# Reshaping a nanobody against a Kurthia DUF1643 protein

The target was a DUF1643 domain-containing protein from Kurthia, possibly a single domain of it.

Target sequence: MARYPQNTFVDSIERDVIRIDGERHLLRYVLTLDNMESESEKTATVVHLHPMGAEQQYSDAMTNQMVRFLSKEDFQSISFVTLFPYHVPTATQLRELIVDPRLEEVMEKNRRFIHERLMNSDVFVLAWGDRPYYIPNRQFDEAFQYVMHLIQMWQKEKNVYVFRYSHAPSFTKNGQPDTPQKKVIEGILPIHT

The site spanned strand residues including Phe9, Asp11 and Asp34, loop residues including Met36, Glu39, Glu41 and Asp122, and a helix bearing Glu116, Arg117 and Asn120. The binder was a 125-residue nanobody, numbered sequentially rather than by an antibody scheme.

Starting nanobody: QVQLQESGGGLVQPGGSLRLSCAASGFISSFKGVGWFRQAPGKEREFVAASKNNGRRTNYADSVKGRFTISTDNAKNTVYLQMNSLNSGDTAVYYCAASDRYMNYYSRPEEYNYWGQGTQVTVSS

Predicted complex (target, then binder):
Amino acid sequence: MARYPQNTFVDSIERDVIRIDGERHLLRYVLTLDNMESESEKTATVVHLHPMGAEQQYSDAMTNQMVRFLSKEDFQSISFVTLFPYHVPTATQLRELIVDPRLEEVMEKNRRFIHERLMNSDVFVLAWGDRPYYIPNRQFDEAFQYVMHLIQMWQKEKNVYVFRYSHAPSFTKNGQPDTPQKKVIEGILPIHT
Amino acid sequence: QVQLQESGGGLVQPGGSLRLSCAASGFISSFKGVGWFRQAPGKEREFVAASKNNGRRTNYADSVKGRFTISTDNAKNTVYLQMNSLNSGDTAVYYCAASDRYMNYYSRPEEYNYWGQGTQVTVSS
Repeated sequence: MARYPQNTFVDSIERDVIRIDGERHLLRYVLTLDNMESESEKTATVVHLHPMGAEQQYSDAMTNQMVRFLSKEDFQSISFVTLFPYHVPTATQLRELIVDPRLEEVMEKNRRFIHERLMNSDVFVLAWGDRPYYIPNRQFDEAFQYVMHLIQMWQKEKNVYVFRYSHAPSFTKNGQPDTPQKKVIEGILPIHT
Repeated sequence: QVQLQESGGGLVQPGGSLRLSCAASGFISSFKGVGWFRQAPGKEREFVAASKNNGRRTNYADSVKGRFTISTDNAKNTVYLQMNSLNSGDTAVYYCAASDRYMNYYSRPEEYNYWGQGTQVTVSS
């Protein structure tokens, strides 16, 4: 559990609760933060794999590193979207939701939020990492390829970046945009070259 | 249904001040954001100032920073624009705007779904 950086506040959270077989599951579609020290109208959105711990009152270490970096780059609005919106505590629960065909409407809604953030961000940063073993290939490929197809379809390549890390590559060996887990962000790099 | 009505426009000398008011028929505390736009003759409507999150976030066009202040009075259901150090470039019809849904870019008019009728401000040398 961590505090948000000084002069950062939660602007909005698009979230929901669903019930599957009587069991309650949390969803987070978008987290949007405001950098009170920015004098610009610049916006950034980061696409991660699935929600981390950040919520209304408290943040987490990975979210805070990204927020600190983007705030230093003078972004006023900083949003987080994810390939999968399930805010659940275990890999087993995450897999169960990801493969459940009853949740396609949830995934469609999540895709609409990703699309909206792509159209309304000055900078769109890809940072979902390699497929973890508990997410099946088909669902992972469908999720990230949807994002890549949107970028191409709407000709947004010039707005799309990955993080640059100290002493680590921006892309995994499998060609995925890496996540800042246990890495130091030192910049962003465009994907279009 | 929300209605917005501007007042306080008029003729003013360069260097002078005016305070615009925008009365809302609903509770302004329920809006995601409120703003002011202006349109000079022969020009496109342009962003002036916005207030989001019940005043926690305010933003200004570069041309008005330091001279204009947006504020709200929830008890009076009114949005204000205090305009100081006016110059001829400030001559325009000023529009109050509000949004009851999430806003991405406070400077884009399409983010706002409620608009007033406008009030004329004329800065005459």

All structures and effects on binding were computed estimates, not measurements. Each round made swaps in the binder and compared the result with the reference, the best design up to then.

## 1. Tyr105Asn/Ser107Leu

The Tyr105Asn/Ser107Leu variant was predicted to bind less strongly than the starting nanobody, which stayed the reference. The swaps shrank an aromatic side chain in CDR3 and made a nearby serine hydrophobic. Neither design could be placed reliably on the target, so contacts offered no explanation.

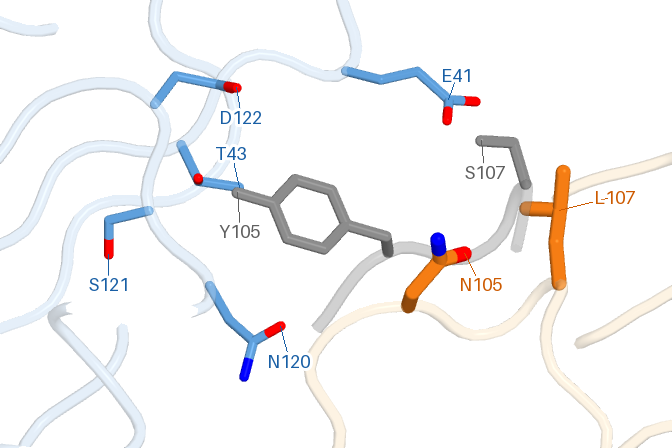
Tyr105Asn/Ser107Leu near target Glu41, Asn120 and Asp122, with old side chains gray, new ones orange and target residues blue. Here and below, any dashes link polar atoms that lie close in one sampled model; a bond that most other predictions lack is treated as absent in the text.

## 2. Tyr105Lys/Tyr106Phe

Tyr105Lys/Tyr106Phe in CDR3 gave a likely better binder, which became the reference. A defined binding mode emerged: Lys105 lay against target Glu41 and formed a salt bridge with target Asp122, while the backbone of Phe106 hydrogen-bonded to Glu41. A positive charge plausibly suited this acidic patch, although neither swap was tested alone.

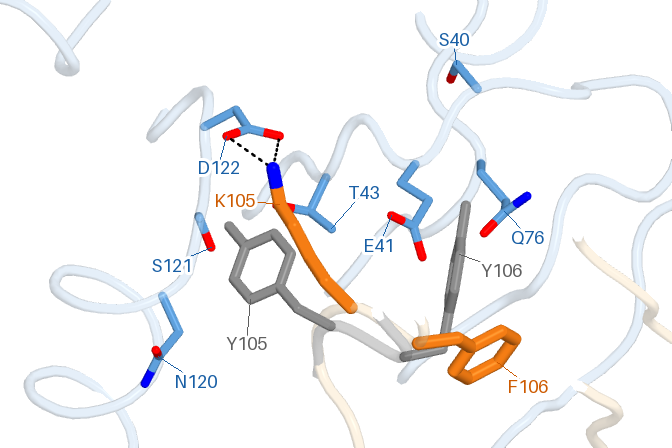
Tyr105Lys/Tyr106Phe with target Glu41, Thr43 and Asp122.

## 3. Tyr102Arg/Phe106His

With Tyr102Arg/Phe106His in CDR3, the nanobody was expected to bind more tightly, and both swaps were kept. His106 preserved the backbone hydrogen bond to target Glu41 and added another, along with close packing, as a polar ring can beside a carboxylate. Tyr102 had rested on target Thr32, whereas Arg102 came near target Arg117, a like-charge pairing that did not explain the gain. In CDR2, Asn53 met target Phe9, while Arg56 and Arg57 left target Met36.

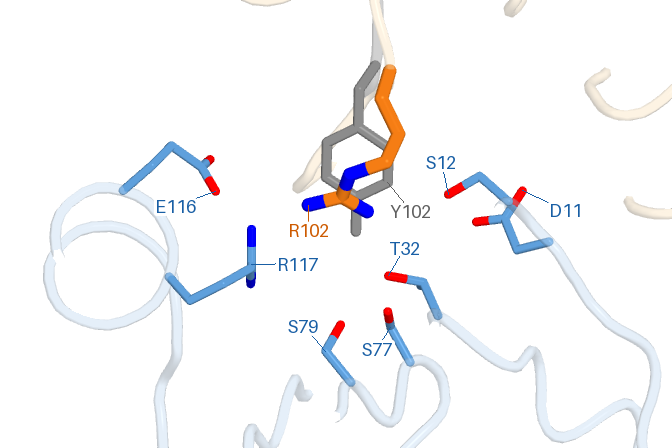
Tyr102Arg with target Asp11, Thr32 and Arg117.

## 4. Lys52Tyr/Asn104His

Lys52Tyr/Asn104His was judged a large loss for predicted binding and was dropped. In CDR2, Lys52 had formed salt bridges with target Asp11 and Asp34. In CDR3, Asn104 had hydrogen-bonded to target Glu116 and Arg117 and leaned on Asn120. With bulkier rings at both positions, no dependable binding mode remained, and either swap could have been responsible.

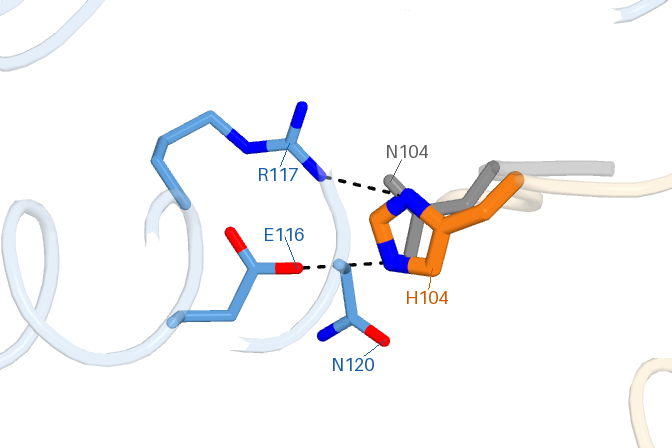
Asn104His with target Glu116, Arg117 and Asn120.

## 5. Lys52Phe/Ser107Ile

For Lys52Phe/Ser107Ile, the computed verdict was a heavy loss, and the reference stood. Phenylalanine could not replace the salt bridges of Lys52 to target Asp11 and Asp34, and isoleucine lacked the hydroxyl with which Ser107 had bonded to target Glu41. The binder's placement became uncertain, perhaps because hydrophobic groups now faced carboxylates in two places.

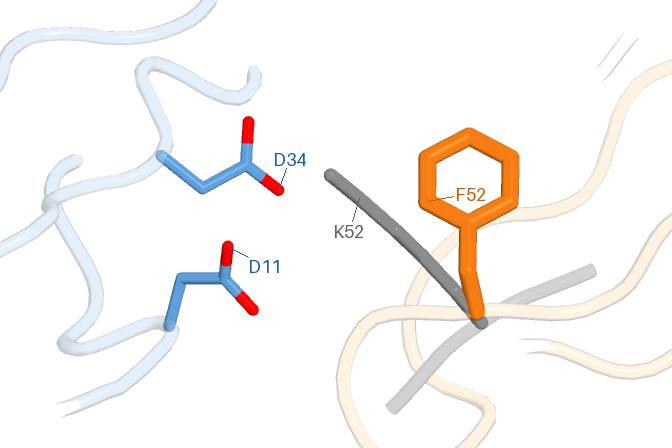
Lys52Phe with target Asp11 and Asp34.

## 6. Arg102Tyr/Arg108Pro

The Arg102Tyr/Arg108Pro swaps severely compromised predicted affinity and were discarded. Arg102 had sat near target Arg117, and Arg108 had only grazed target Asn120, yet the variant had no reliable position on the target. Since Tyr102 had been compatible with a defined complex in round 2, suspicion fell on proline, which restricts the backbone and might have distorted CDR3.

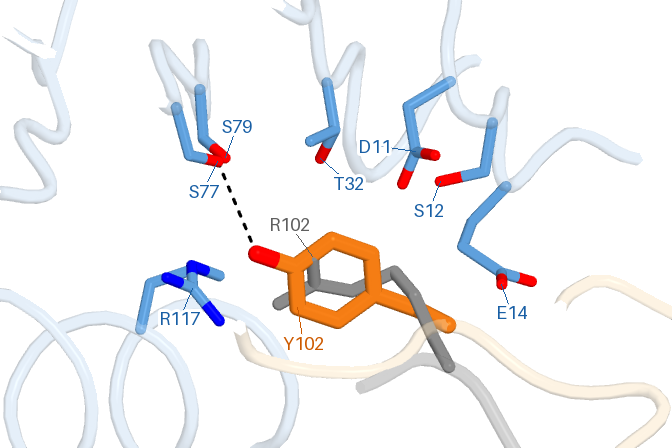
Arg102Tyr with target Asp11, Thr32 and Arg117.

## 7. Arg56Glu/Lys105Ile

The Arg56Glu/Lys105Ile variant appeared in the prediction to bind far less strongly, and it was set aside. Arg56 in CDR2 had lain against target Phe9. Lys105 had gripped target Glu41 through packing and a hydrogen bond to its backbone, besides pairing with target Asp122. Removing two positive charges and adding a negative one probably suited this acidic surface poorly, and no clear binding mode survived.

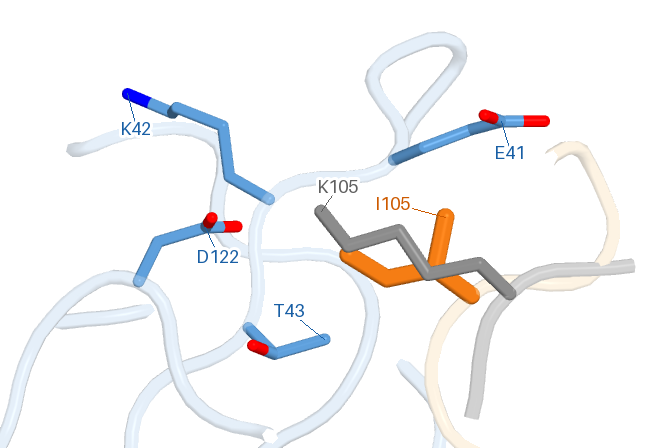
Lys105Ile with target Glu41, Lys42 and Asp122.

## 8. Lys52His/Arg57Lys

Lys52His/Arg57Lys in CDR2 gave a binder likely on par with the reference, which was retained. His52 only brushed target Asp34 and Gln76, giving up the lysine's salt bridges. Lys57 lost the arginine's bridge to Asp34 but still bonded to the target's backbone, now at Met36 and Ser38.

Binder Asn53 shifted from target Phe9 and Asp11 to Asp34, and joined binder Arg56 and Lys57 against target Met36. This rearrangement may have compensated, suggesting that the lost bridges were not indispensable.

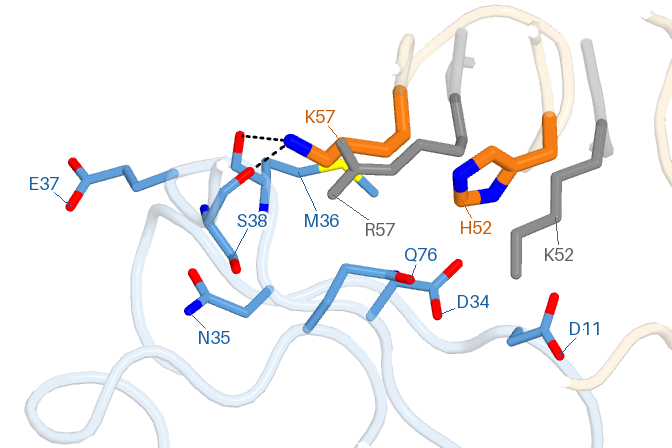
Arg57Lys and Lys52His with target Asp11, Asp34, Met36 and Ser38.

## 9. Arg56Ile/Ser107Arg

Carrying Arg56Ile/Ser107Arg, the nanobody was expected to bind more loosely, so neither swap was adopted. Ile56 kept the contact with target Phe9 and also reached Met36. Arg107 kept the backbone hydrogen bond to target Glu41 and exchanged the serine's other hydrogen bond for a salt bridge and packing. These seemingly favorable contacts did not account for the decline.

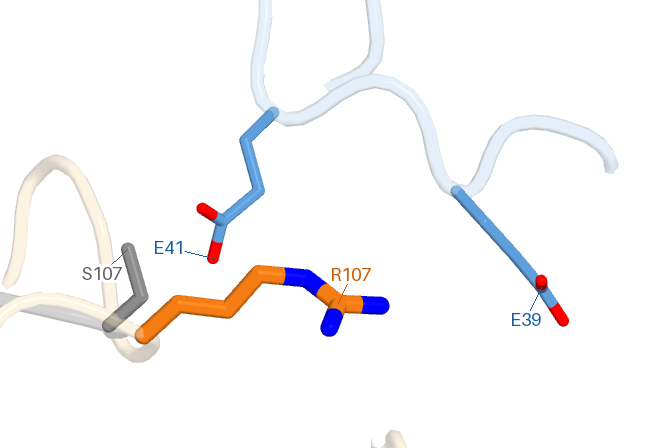
Ser107Arg with target Glu39 and Glu41.

## 10. Asn59Ser/Arg108Ser

Asn59Ser/Arg108Ser counted as a loss for modelled binding and was not kept. Asn59 in CDR2 had skimmed target Glu39 and Gln76, and Arg108 had skimmed target Asn120. Neither serine made a lasting contact. Binder Arg57 settled against target Asp34 and Met36, but binder Asn53 left target Phe9, so even peripheral residues may have influenced how the loops sat.

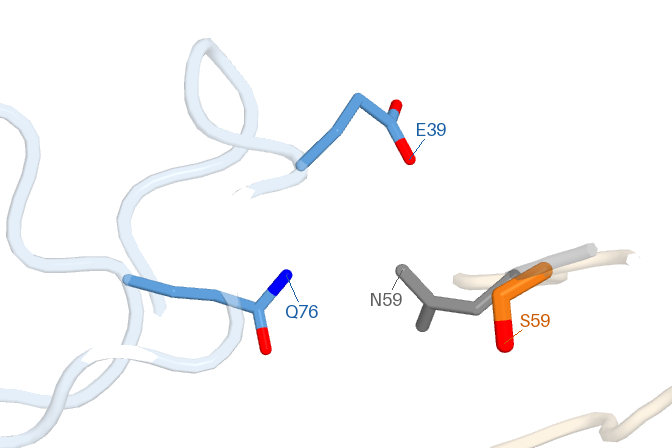
Asn59Ser with target Glu39 and Gln76.

## 11. Asn53His/Asn104Asp

For Asn53His/Asn104Asp, the computed verdict was a gain, making this the new reference. Asn53 had touched target Phe9 and hydrogen-bonded to Asp11. His53 nestled against target Phe9, Asp11 and Met36 and bonded to Asp34, its polar ring apparently suiting this mixed surface. Binder Arg57 also drew against Asp34 and Met36, bonding to the methionine's backbone.

In CDR3, Asp104 traded the asparagine's hydrogen bonds and its contact with target Asn120 for a salt bridge with target Arg117, despite the like charge of nearby Glu116. The credit could not be divided between the swaps.

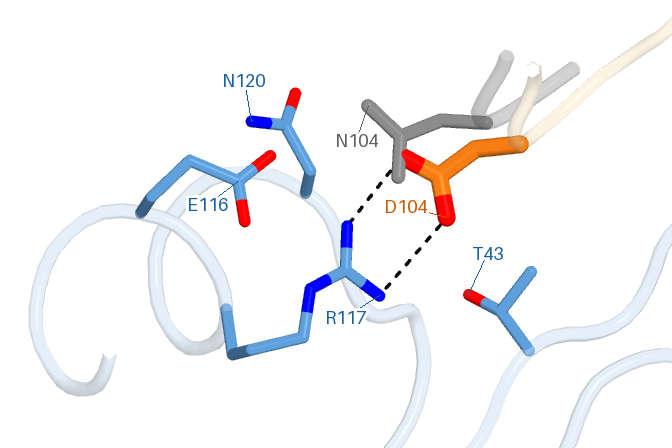
Asn104Asp with target Glu116, Arg117 and Asn120.

## 12. Arg56Leu/Asn59Ile

The Arg56Leu/Asn59Ile swaps lowered predicted affinity, leaving the reference unchanged. Leu56 only grazed target Phe9 and Met36, where arginine had rested firmly on Phe9, and Ile59 lost the asparagine's faint contact with target Glu39. Binder Arg57 also lost its packing and salt bridge with target Asp34, so the cost may have been partly indirect.

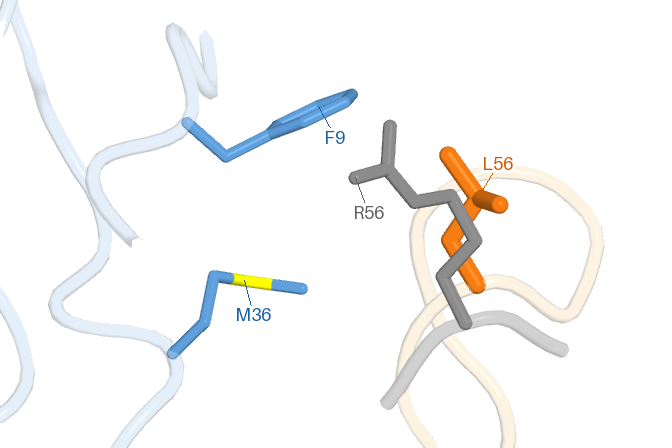
Arg56Leu with target Phe9 and Met36.

## 13. Asp104Asn/Lys105Arg

The Asp104Asn/Lys105Arg variant seemed, as modelled, to bind less strongly, and it was rejected. Asn104 recovered its hydrogen bonds to target Glu116 and Arg117 and its contact with Asn120, but surrendered the salt bridge. Arg105 still lay against target Glu41 and paired with Asp122, but lacked the lysine's bond to the Glu41 backbone. Either conservative swap could thus have removed something useful.

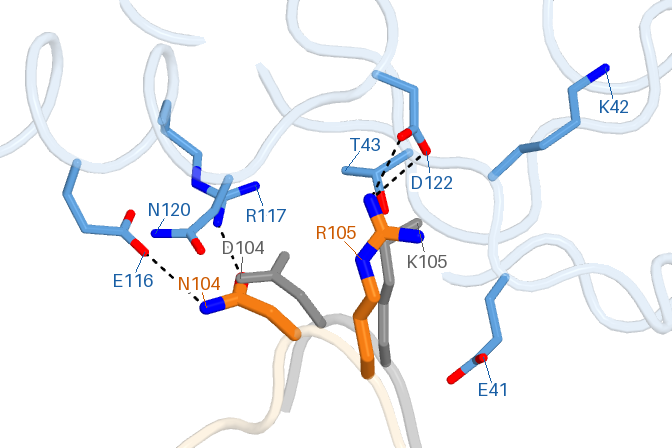
Asp104Asn/Lys105Arg with target Glu41, Glu116, Arg117 and Asp122.

## 14. Arg56Leu/Ser107Glu

Arg56Leu/Ser107Glu gave what was likely a much poorer binder and was abandoned. This time Leu56 maintained the contact with target Phe9. Glu107 kept the backbone hydrogen bond to target Glu41 but replaced the serine's hydroxyl with a negative charge pressed against that glutamate. Because Leu56 had accompanied a smaller loss in round 12, repulsion at position 107 was a plausible cause of the steeper fall.

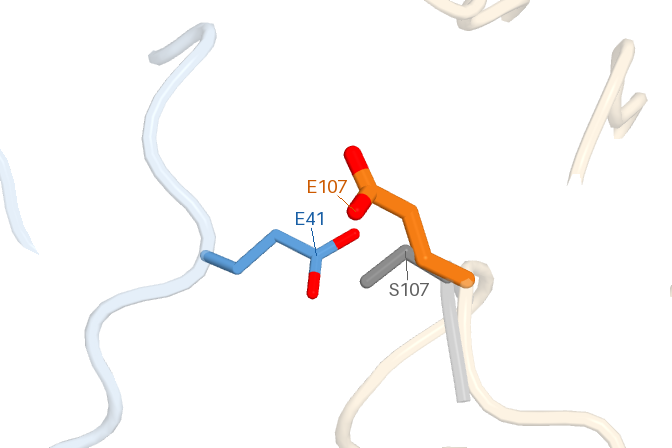
Ser107Glu with target Glu41.

## 15. His53Phe/His106Phe

With His53Phe/His106Phe, the nanobody was expected to bind more loosely, and the histidines stayed. Phe53 covered target Phe9, Asp11, Asp34 and Met36 but could not hydrogen-bond to Asp34. Phe106 retained the backbone bond to target Glu41 but no longer lay against it. Ring shape alone was apparently insufficient at one or both positions.

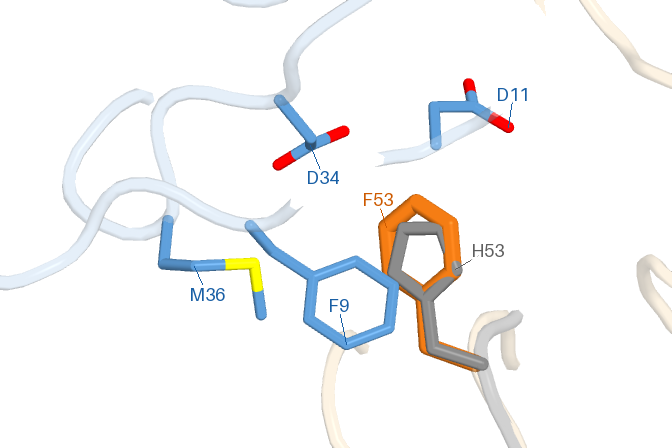
His53Phe with target Phe9, Asp11, Asp34 and Met36.

## The resulting design

The best design overall came from round 11 and differed from the start by Asn53His/Tyr102Arg/Asn104Asp/Tyr105Lys/Tyr106His. It was predicted to bind far better than the starting nanobody, although its modelled interface was only moderately certain.

Final nanobody: QVQLQESGGGLVQPGGSLRLSCAASGFISSFKGVGWFRQAPGKEREFVAASKHNGRRTNYADSVKGRFTISTDNAKNTVYLQMNSLNSGDTAVYYCAASDRRMDKHSRPEEYNYWGQGTQVTVSS

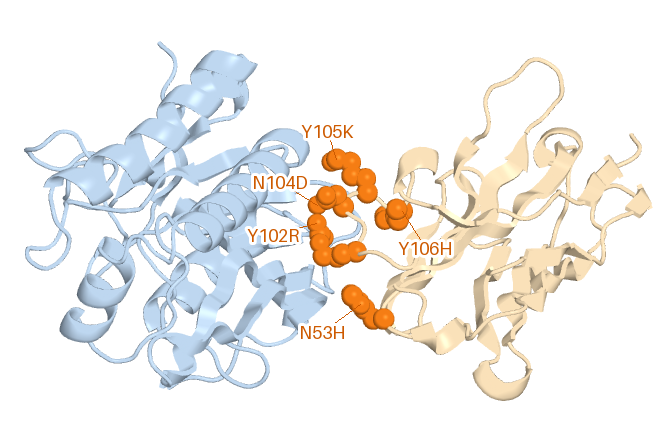
The whole final complex, with the target pale blue, the binder pale orange and side chains differing from the start as orange spheres.

## What the predictions favored against this target

The predictions favored positive and hydrogen-bonding side chains over a largely acidic site, though paired swaps left individual contributions uncertain. In CDR2, Lys52 and Arg57 formed salt bridges with target Asp34, and Arg57 also bonded to the target backbone at Asn35, Met36 and Ser38. His53 supplied a polar ring between target Phe9, Met36 and the aspartates, while Arg56 offered a long side chain against Phe9. Framework Lys65, never varied, paired with target Glu39.

In CDR3, Arg102 finally lay against target Asp11, Ser12 and Thr32, with a salt bridge to Asp11 that perhaps offset its closeness to Arg117. Asp104 was the acidic exception, facing that same target arginine. Lys105 paired with target Asp122 and, with polar His106 and small, hydroxyl-bearing Ser107, held target Glu41.

The predictions argued against tyrosine or phenylalanine at binder position 52, phenylalanine in place of the two histidines, replacing Arg56, shortening the peripheral residues 59 and 108, and proline at 108. They also disfavored hydrophobic side chains at 105 and 107, and a negative charge facing target Glu41.